The binder covered a surface of helices and loops on a Streptomyces carrier domain-containing protein. The helices presented mostly hydrophobic side chains, while the loops mixed nonpolar residues with a threonine and several acidic ones. The binder was a nanobody, and residues are numbered sequentially along each chain, not by an antibody scheme.

Target sequence: MDRAQMVESIGKAVAAMVPYSDTPVDEGKRLFEDLGLDSTSIVELMIDLEDNAGVVVDTDAIEPDVFETVGSLVDFLMRGLPAER

Starting binder: QVQLVESGGALVQPGGSLRLSCAASGFGDIILVTRWYRQAPGKEREWVAGILVFSGRTSYEDSVEGRFTISRDDARNTVYLQMNSLKPEDTAVYYCAALAITPRGKAYDYWGQGTQVTVSS

This is the structural model for those sequences.
Amino acid sequence: MDRAQMVESIGKAVAAMVPYSDTPVDEGKRLFEDLGLDSTSIVELMIDLEDNAGVVVDTDAIEPDVFETVGSLVDFLMRGLPAER
Amino acid sequence: QVQLVESGGALVQPGGSLRLSCAASGFGDIILVTRWYRQAPGKEREWVAGILVFSGRTSYEDSVEGRFTISRDDARNTVYLQMNSLKPEDTAVYYCAALAITPRGKAYDYWGQGTQVTVSS
């Protein structure tokens, strides 16, 4: 999975959570302030990404700044992808 | 805001076992991950184990894998560290830490005050 595919996966998950919003999902969007997510939505987003996008979230790598924007979340998730060949 | 209280630290003999607890309390914040760290005298704090609250996925530092088990009791809002086959080098102050998101969407790390584990004959 490449970076653009990860952004698309986040976009699909966000659309499912906030179906009344047409806000475009791109790397510059802030998860809370721009996309309207809340703390419960973040939990659902992470579950969706693990289930549907093949992300393996590393417990020792999550830091507070991961959740600022779509871009910071993608940076973190790309580090967590399985190293399969 | 989250408060974390560790307990269960004790003096044990090599080969022994302990279970540490990290009880969380707070208003409105959602914990995403809870981790255990340890700090031995004269050393830097090191990560030991972690658990993702939303998936239950766990991970461990290499030197404790197979000996330590992190788990969560959702009903008690408590995370445990079961430590088996303890060695003198496991002697340290053990801290739990939690990454949590406030209702207003800000993420913070919270830390407990620590509990002393001593493994000695």

All structures and binding outcomes described here were computed by a predictive model, not measured. Each trial made one substitution in the baseline, the best binder up to that point.

The first trial, I30->H, replaced a CDR1 isoleucine that rested against target S39. With this variant, the binder was predicted to bind about as before, and the baseline was retained. Histidine kept the contact and also reached target T40, apparently to little benefit.

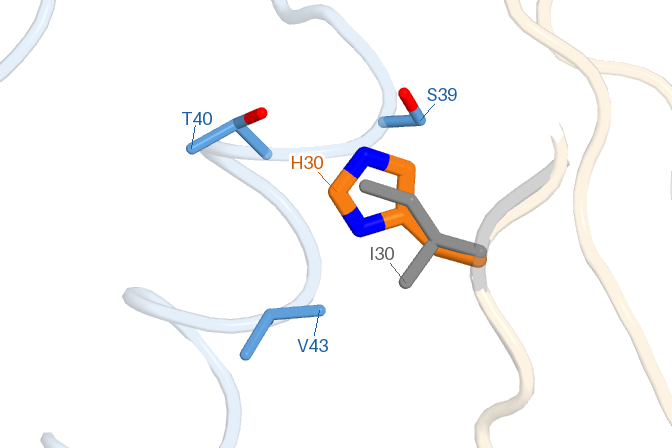
I30->H beside target S39, T40 and V43, with the old side chain in gray, the new one in orange and target residues in blue. Only one of the repeated predictions is pictured each time, with dashes for its possible hydrogen bonds; the discussion ignores those that don't recur across predictions.

G50->F placed an aromatic ring at a CDR2 glycine that only grazed target T59. The predicted effect was unfavorable for binding. The variant could not be placed reliably on the target, so its contacts were unknown, but the ring may have lacked room.

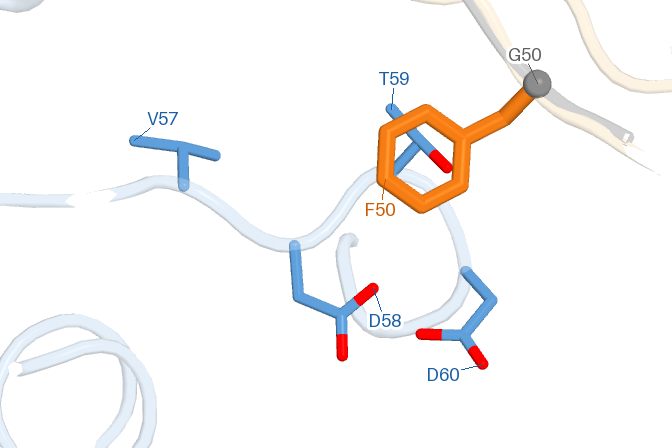
G50->F, laid onto the baseline pose, with target V57, D58, T59 and D60.

R35->Q shortened and neutralized a CDR1 arginine that hydrogen-bonded to the target backbone at T59 and I62. Were it adopted, the target was expected to be held more weakly. No dependable binding geometry emerged. Glutamine can donate hydrogen bonds, but perhaps could not reach these partners.

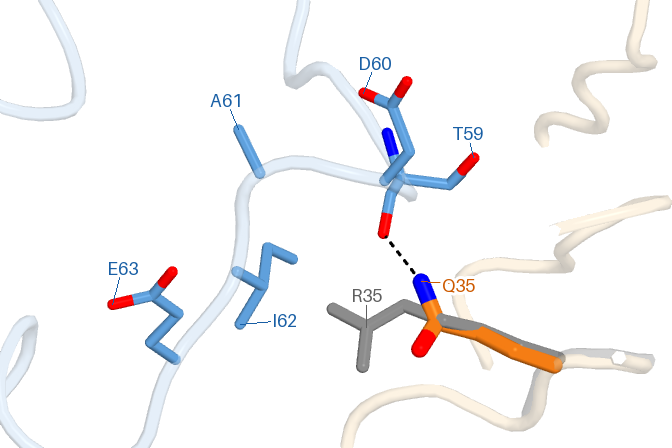
R35->Q with target T59, D60, A61, I62 and E63.

I101->V trimmed one carbon from a CDR3 residue lying against target F32, S39, I42 and F67. The model suggested that this left affinity about where it was, and isoleucine stayed. Valine touched only target F32 and S39, implying that a smaller nonpolar contact could suffice.

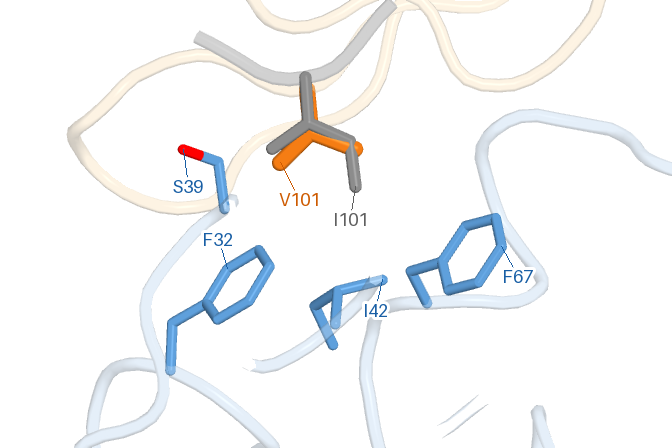
I101->V with target F32, S39, I42 and F67.

R35->P returned to the arginine bonded to the backbone of target T59 and I62. With proline introduced, predicted affinity fell. The binder's placement became uncertain. Proline has no hydrogen-bond donor and may also have distorted the strand that carried it.

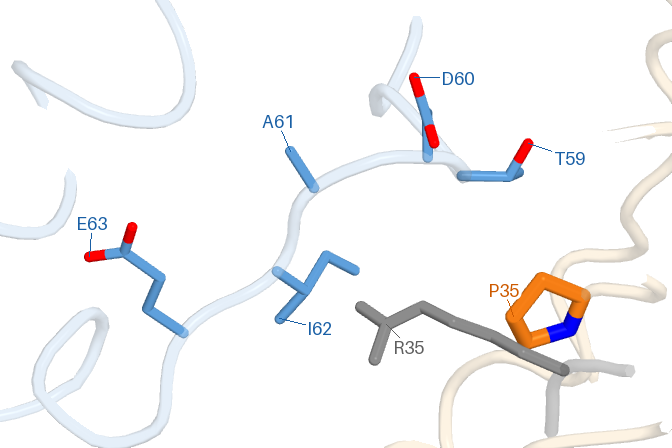
R35->P with target T59, D60, A61, I62 and E63.

F54->Y added a hydroxyl to the CDR2 ring that sat on target M46 and I47. This variant was predicted to bind more tightly and became the baseline. Tyrosine preserved both contacts while packing against target E50 and hydrogen-bonding to it. Nearby, binder R57 gave up its salt bridge to target E50 and its contact with V56, instead touching target V57 and bonding to its backbone. Tyrosine probably suited this helix because its ring could cover the hydrophobic patch while its hydroxyl met the acidic edge.

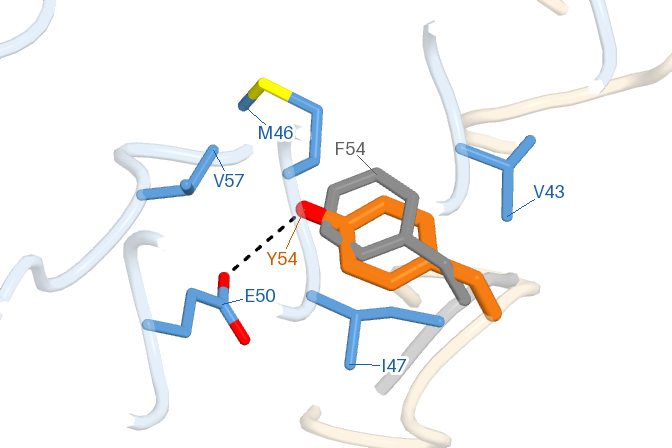
F54->Y with target V43, M46, I47, E50 and V57.

S59->K put a positive charge in place of a CDR2 serine that hydrogen-bonded to target T59. The computed effect was roughly neutral, and the substitution was not kept. Lysine exchanged that bond for salt bridges to target D58 and D60, and binder R57 regained its bridge to target E50. The costs of desolvating charges and ordering flexible side chains may have offset the attraction.

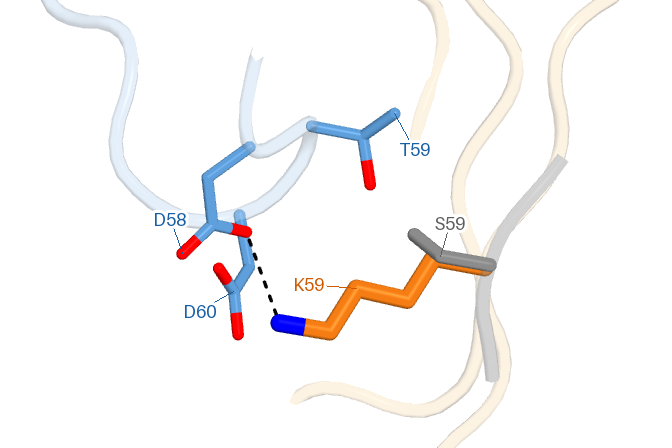
S59->K with target D58, T59 and D60.

Y108->F removed the hydroxyl from a CDR3 residue that just brushed target P64. The target was expected to be held about equally tightly, so the baseline stood. Phenylalanine made the same marginal contact, suggesting that the hydroxyl contributed little.

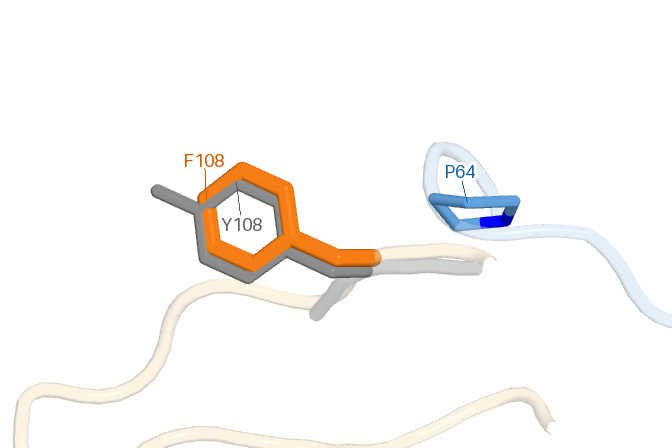
Y108->F with target P64.

R35->Y exchanged the arginine, which in this baseline leaned on target I62 as well as bonding to the backbone of T59 and I62. The model suggested that affinity was lower than before. Tyrosine bonded to the backbone of both residues but packed against target T59 instead, and binder R57 lost its packing with target V57. Hydrogen bonds alone therefore seemed insufficient, and arginine's shape or its charge near an acidic loop may have mattered too.

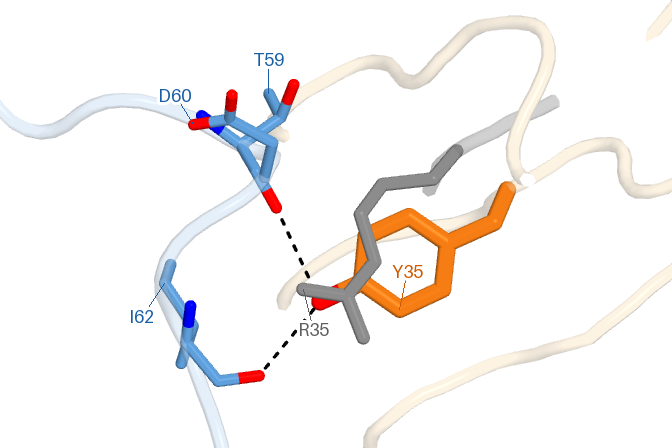
R35->Y with target T59, D60 and I62.

G50->A added just a methyl group where glycine skimmed target T59. With alanine introduced, computed affinity fell. The methyl packed against T59, while binder R57 ceased to pack against target V57. Even this small addition may have hindered the close approach of the target's loop.

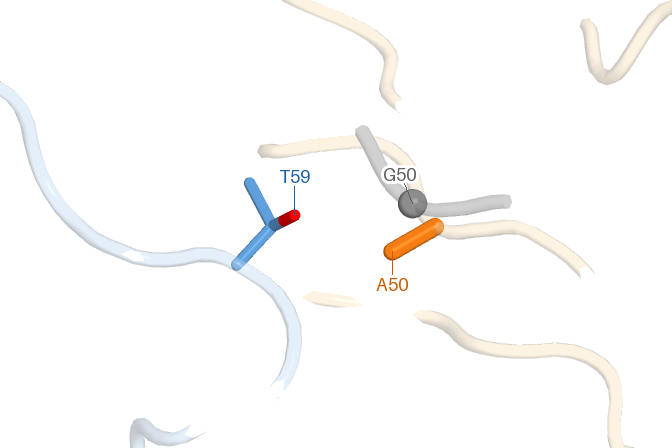
G50->A with target T59.

Y54->V replaced the tyrosine that covered target M46, I47 and E50 and bonded to E50. The resulting binder was predicted to bind more loosely. Valine touched only target V43 and I47, and binder L52 lost contact with target T59. Binder R57 returned to target E50 and V56, but this apparently could not compensate for the missing ring and hydroxyl.

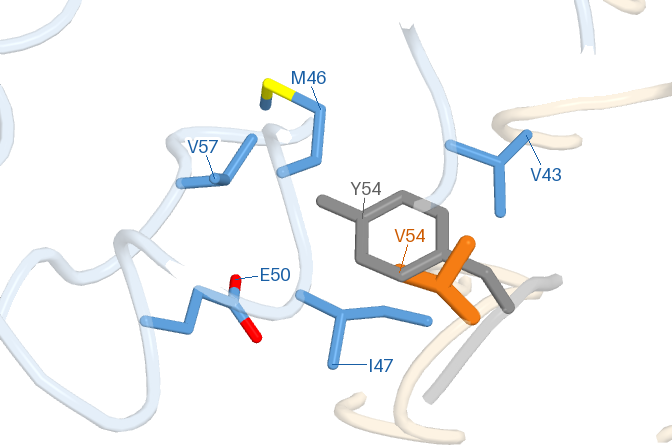
Y54->V with target V43, M46, I47, E50 and V57.

L99->F enlarged a CDR3 leucine nestled against target I62, E63, P64 and F67. The modelled effect on binding was unfavorable. Phenylalanine touched the same residues, although binder D109 lost its contact with target P64. The contacts offered little explanation, and the rigid ring may simply have fitted less well.

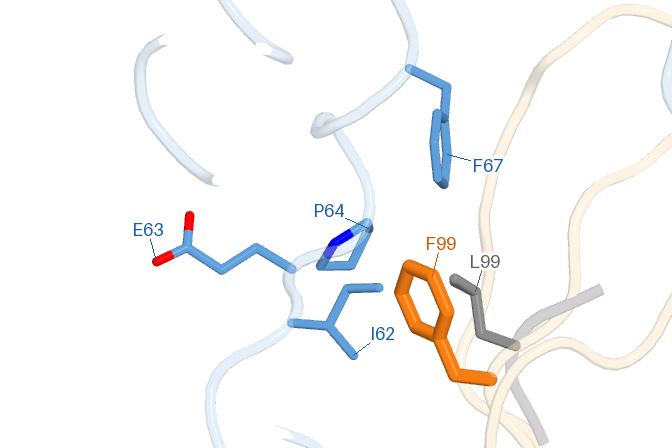
L99->F with target I62, E63, P64 and F67.

S59->Q put a longer, neutral side chain in place of the serine bonded to target T59. The target was expected to be held more tightly, and the substitution joined F54->Y in the baseline. Glutamine bonded to target T59, packed against it, and reached the backbone of target V57 and T59. Binder framework residue Y37 gained bonds to the side chain and backbone of target D60. Meanwhile, binder R57 left target V57 for a salt bridge with E50, and binder R35 lost its bond to the backbone of target I62. Unlike lysine, an amide both donates and accepts hydrogen bonds, which probably helped it match the exposed backbone.

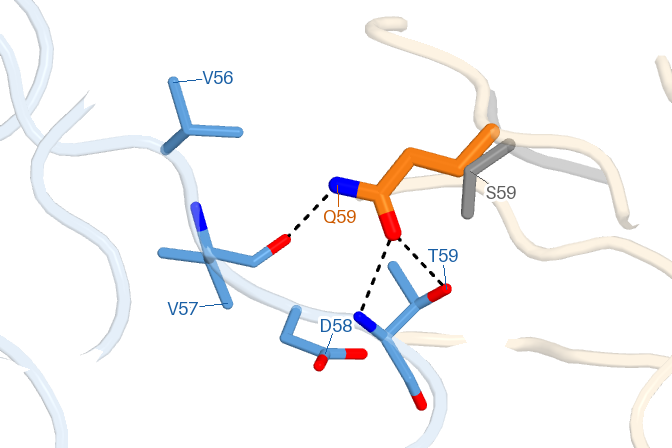
S59->Q with target V56, V57, D58 and T59.

G105->P changed a CDR3 glycine that made only glancing contact with target F32. The model suggested higher affinity than before, and this variant became the baseline. Proline lay against target F32 and D38, and binder I101 recovered contact with target I42. The ring likely supplied useful packing surface and may have stiffened the loop in its bound shape.

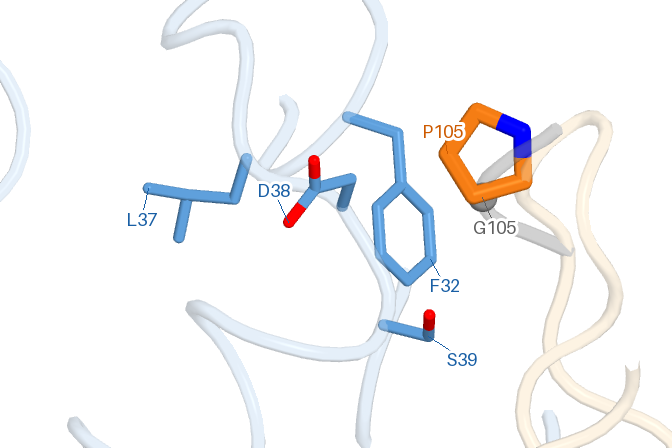
G105->P with target F32, L37, D38 and S39.

T102->Y enlarged a CDR3 threonine that scarcely reached target S39. With tyrosine introduced, predicted affinity fell. The new ring found no consistent partner on the target, and the contacts did not explain the decline.

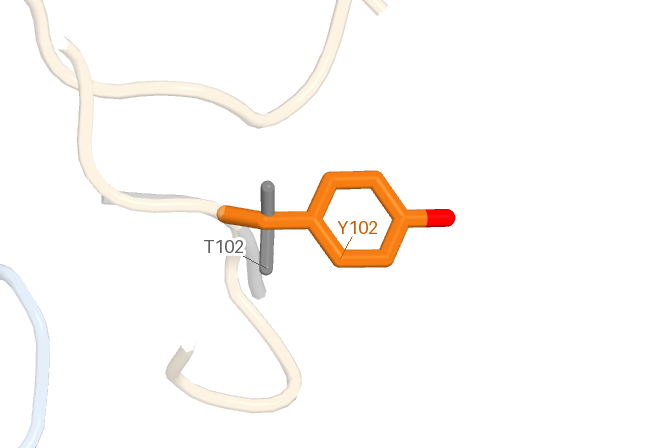
T102->Y, with no target residue near enough to be drawn.

G50->R set a long, charged side chain at the glycine bordering target T59. This variant was predicted to bind far more loosely. Arginine hydrogen-bonded to T59, but the binder shifted on the target. Binder Y37 lost its bonds to target D60, and binder V33 parted from target I62. A new salt bridge from binder R35 to target D60 and contact between binder I101 and target F67 did not make up the difference. As with alanine and phenylalanine, crowding was the likely cause.

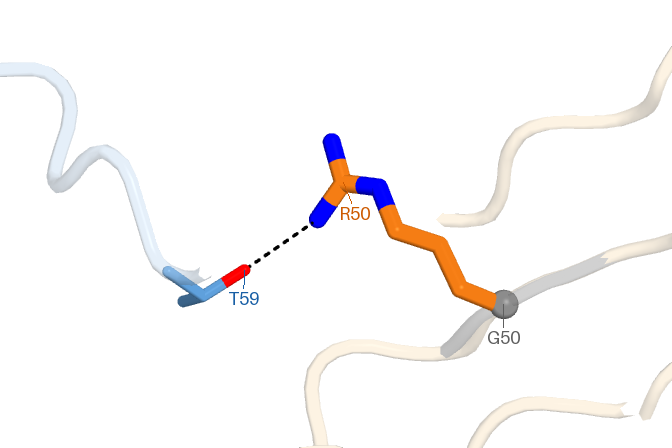
G50->R with target T59, the baseline binder laid onto the variant's pose.

I101->E introduced a carboxylate where isoleucine met target F32, S39 and I42. The predicted effect was strongly unfavorable. Glutamate kept only the I42 contact. Binder P105 gained target S39 and I42, but binder L99 lost target E63 and binder A107 lost target F67. Since valine had been tolerated in an earlier baseline, the probable difficulty was placing a negative charge against a largely nonpolar patch of an acidic protein.

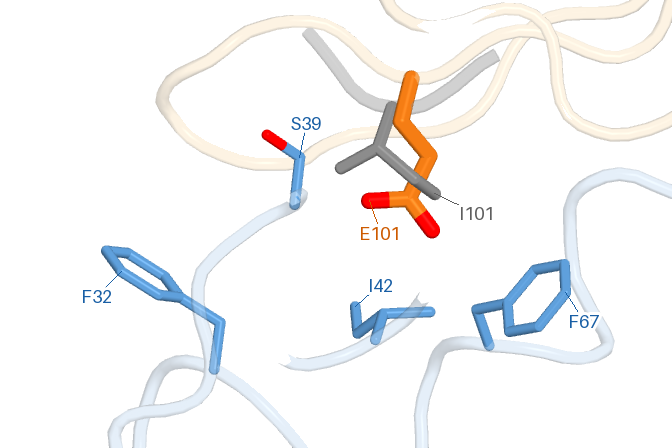
I101->E with target F32, S39, I42 and F67.

The best design of the series carried F54->Y/S59->Q/G105->P and ranked far above the starting binder in predicted binding.

Final binder: QVQLVESGGALVQPGGSLRLSCAASGFGDIILVTRWYRQAPGKEREWVAGILVYSGRTQYEDSVEGRFTISRDDARNTVYLQMNSLKPEDTAVYYCAALAITPRPKAYDYWGQGTQVTVSS

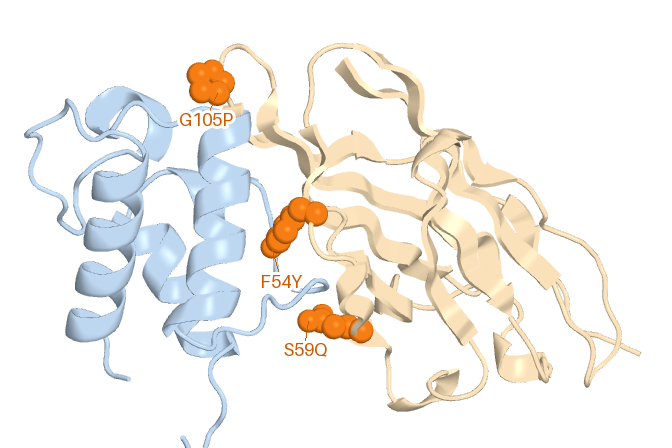
The final complex, with the target in pale blue, the binder in pale orange and the side chains of F54->Y/S59->Q/G105->P as orange spheres.

The predictions favored a binder that combined nonpolar packing with well-placed hydrogen bonds. On the target helix bearing M46, I47 and E50, binder position 54 was best served by tyrosine, an aromatic ring with a polar tip. Along the target loop from V57 to I62, they favored a neutral amide at binder position 59 and arginine at 35, both bonding to backbone, supported by binder V33, Y37, W47 and L52. Over target F32, I42, P64 and F67, they favored compact nonpolar residues in CDR3: leucine at 99, isoleucine or valine at 101, and proline at 105.

The changes to avoid in the binder, by the same predictions, were added bulk at glycine 50, replacement of R35, loss of the ring at 54, negative charge at 101, and aromatic rings at 99 or 102. The substitutions tried at 30 and 108 mattered little, and extra salt bridges from position 59 brought no predicted gain despite the target's acidity.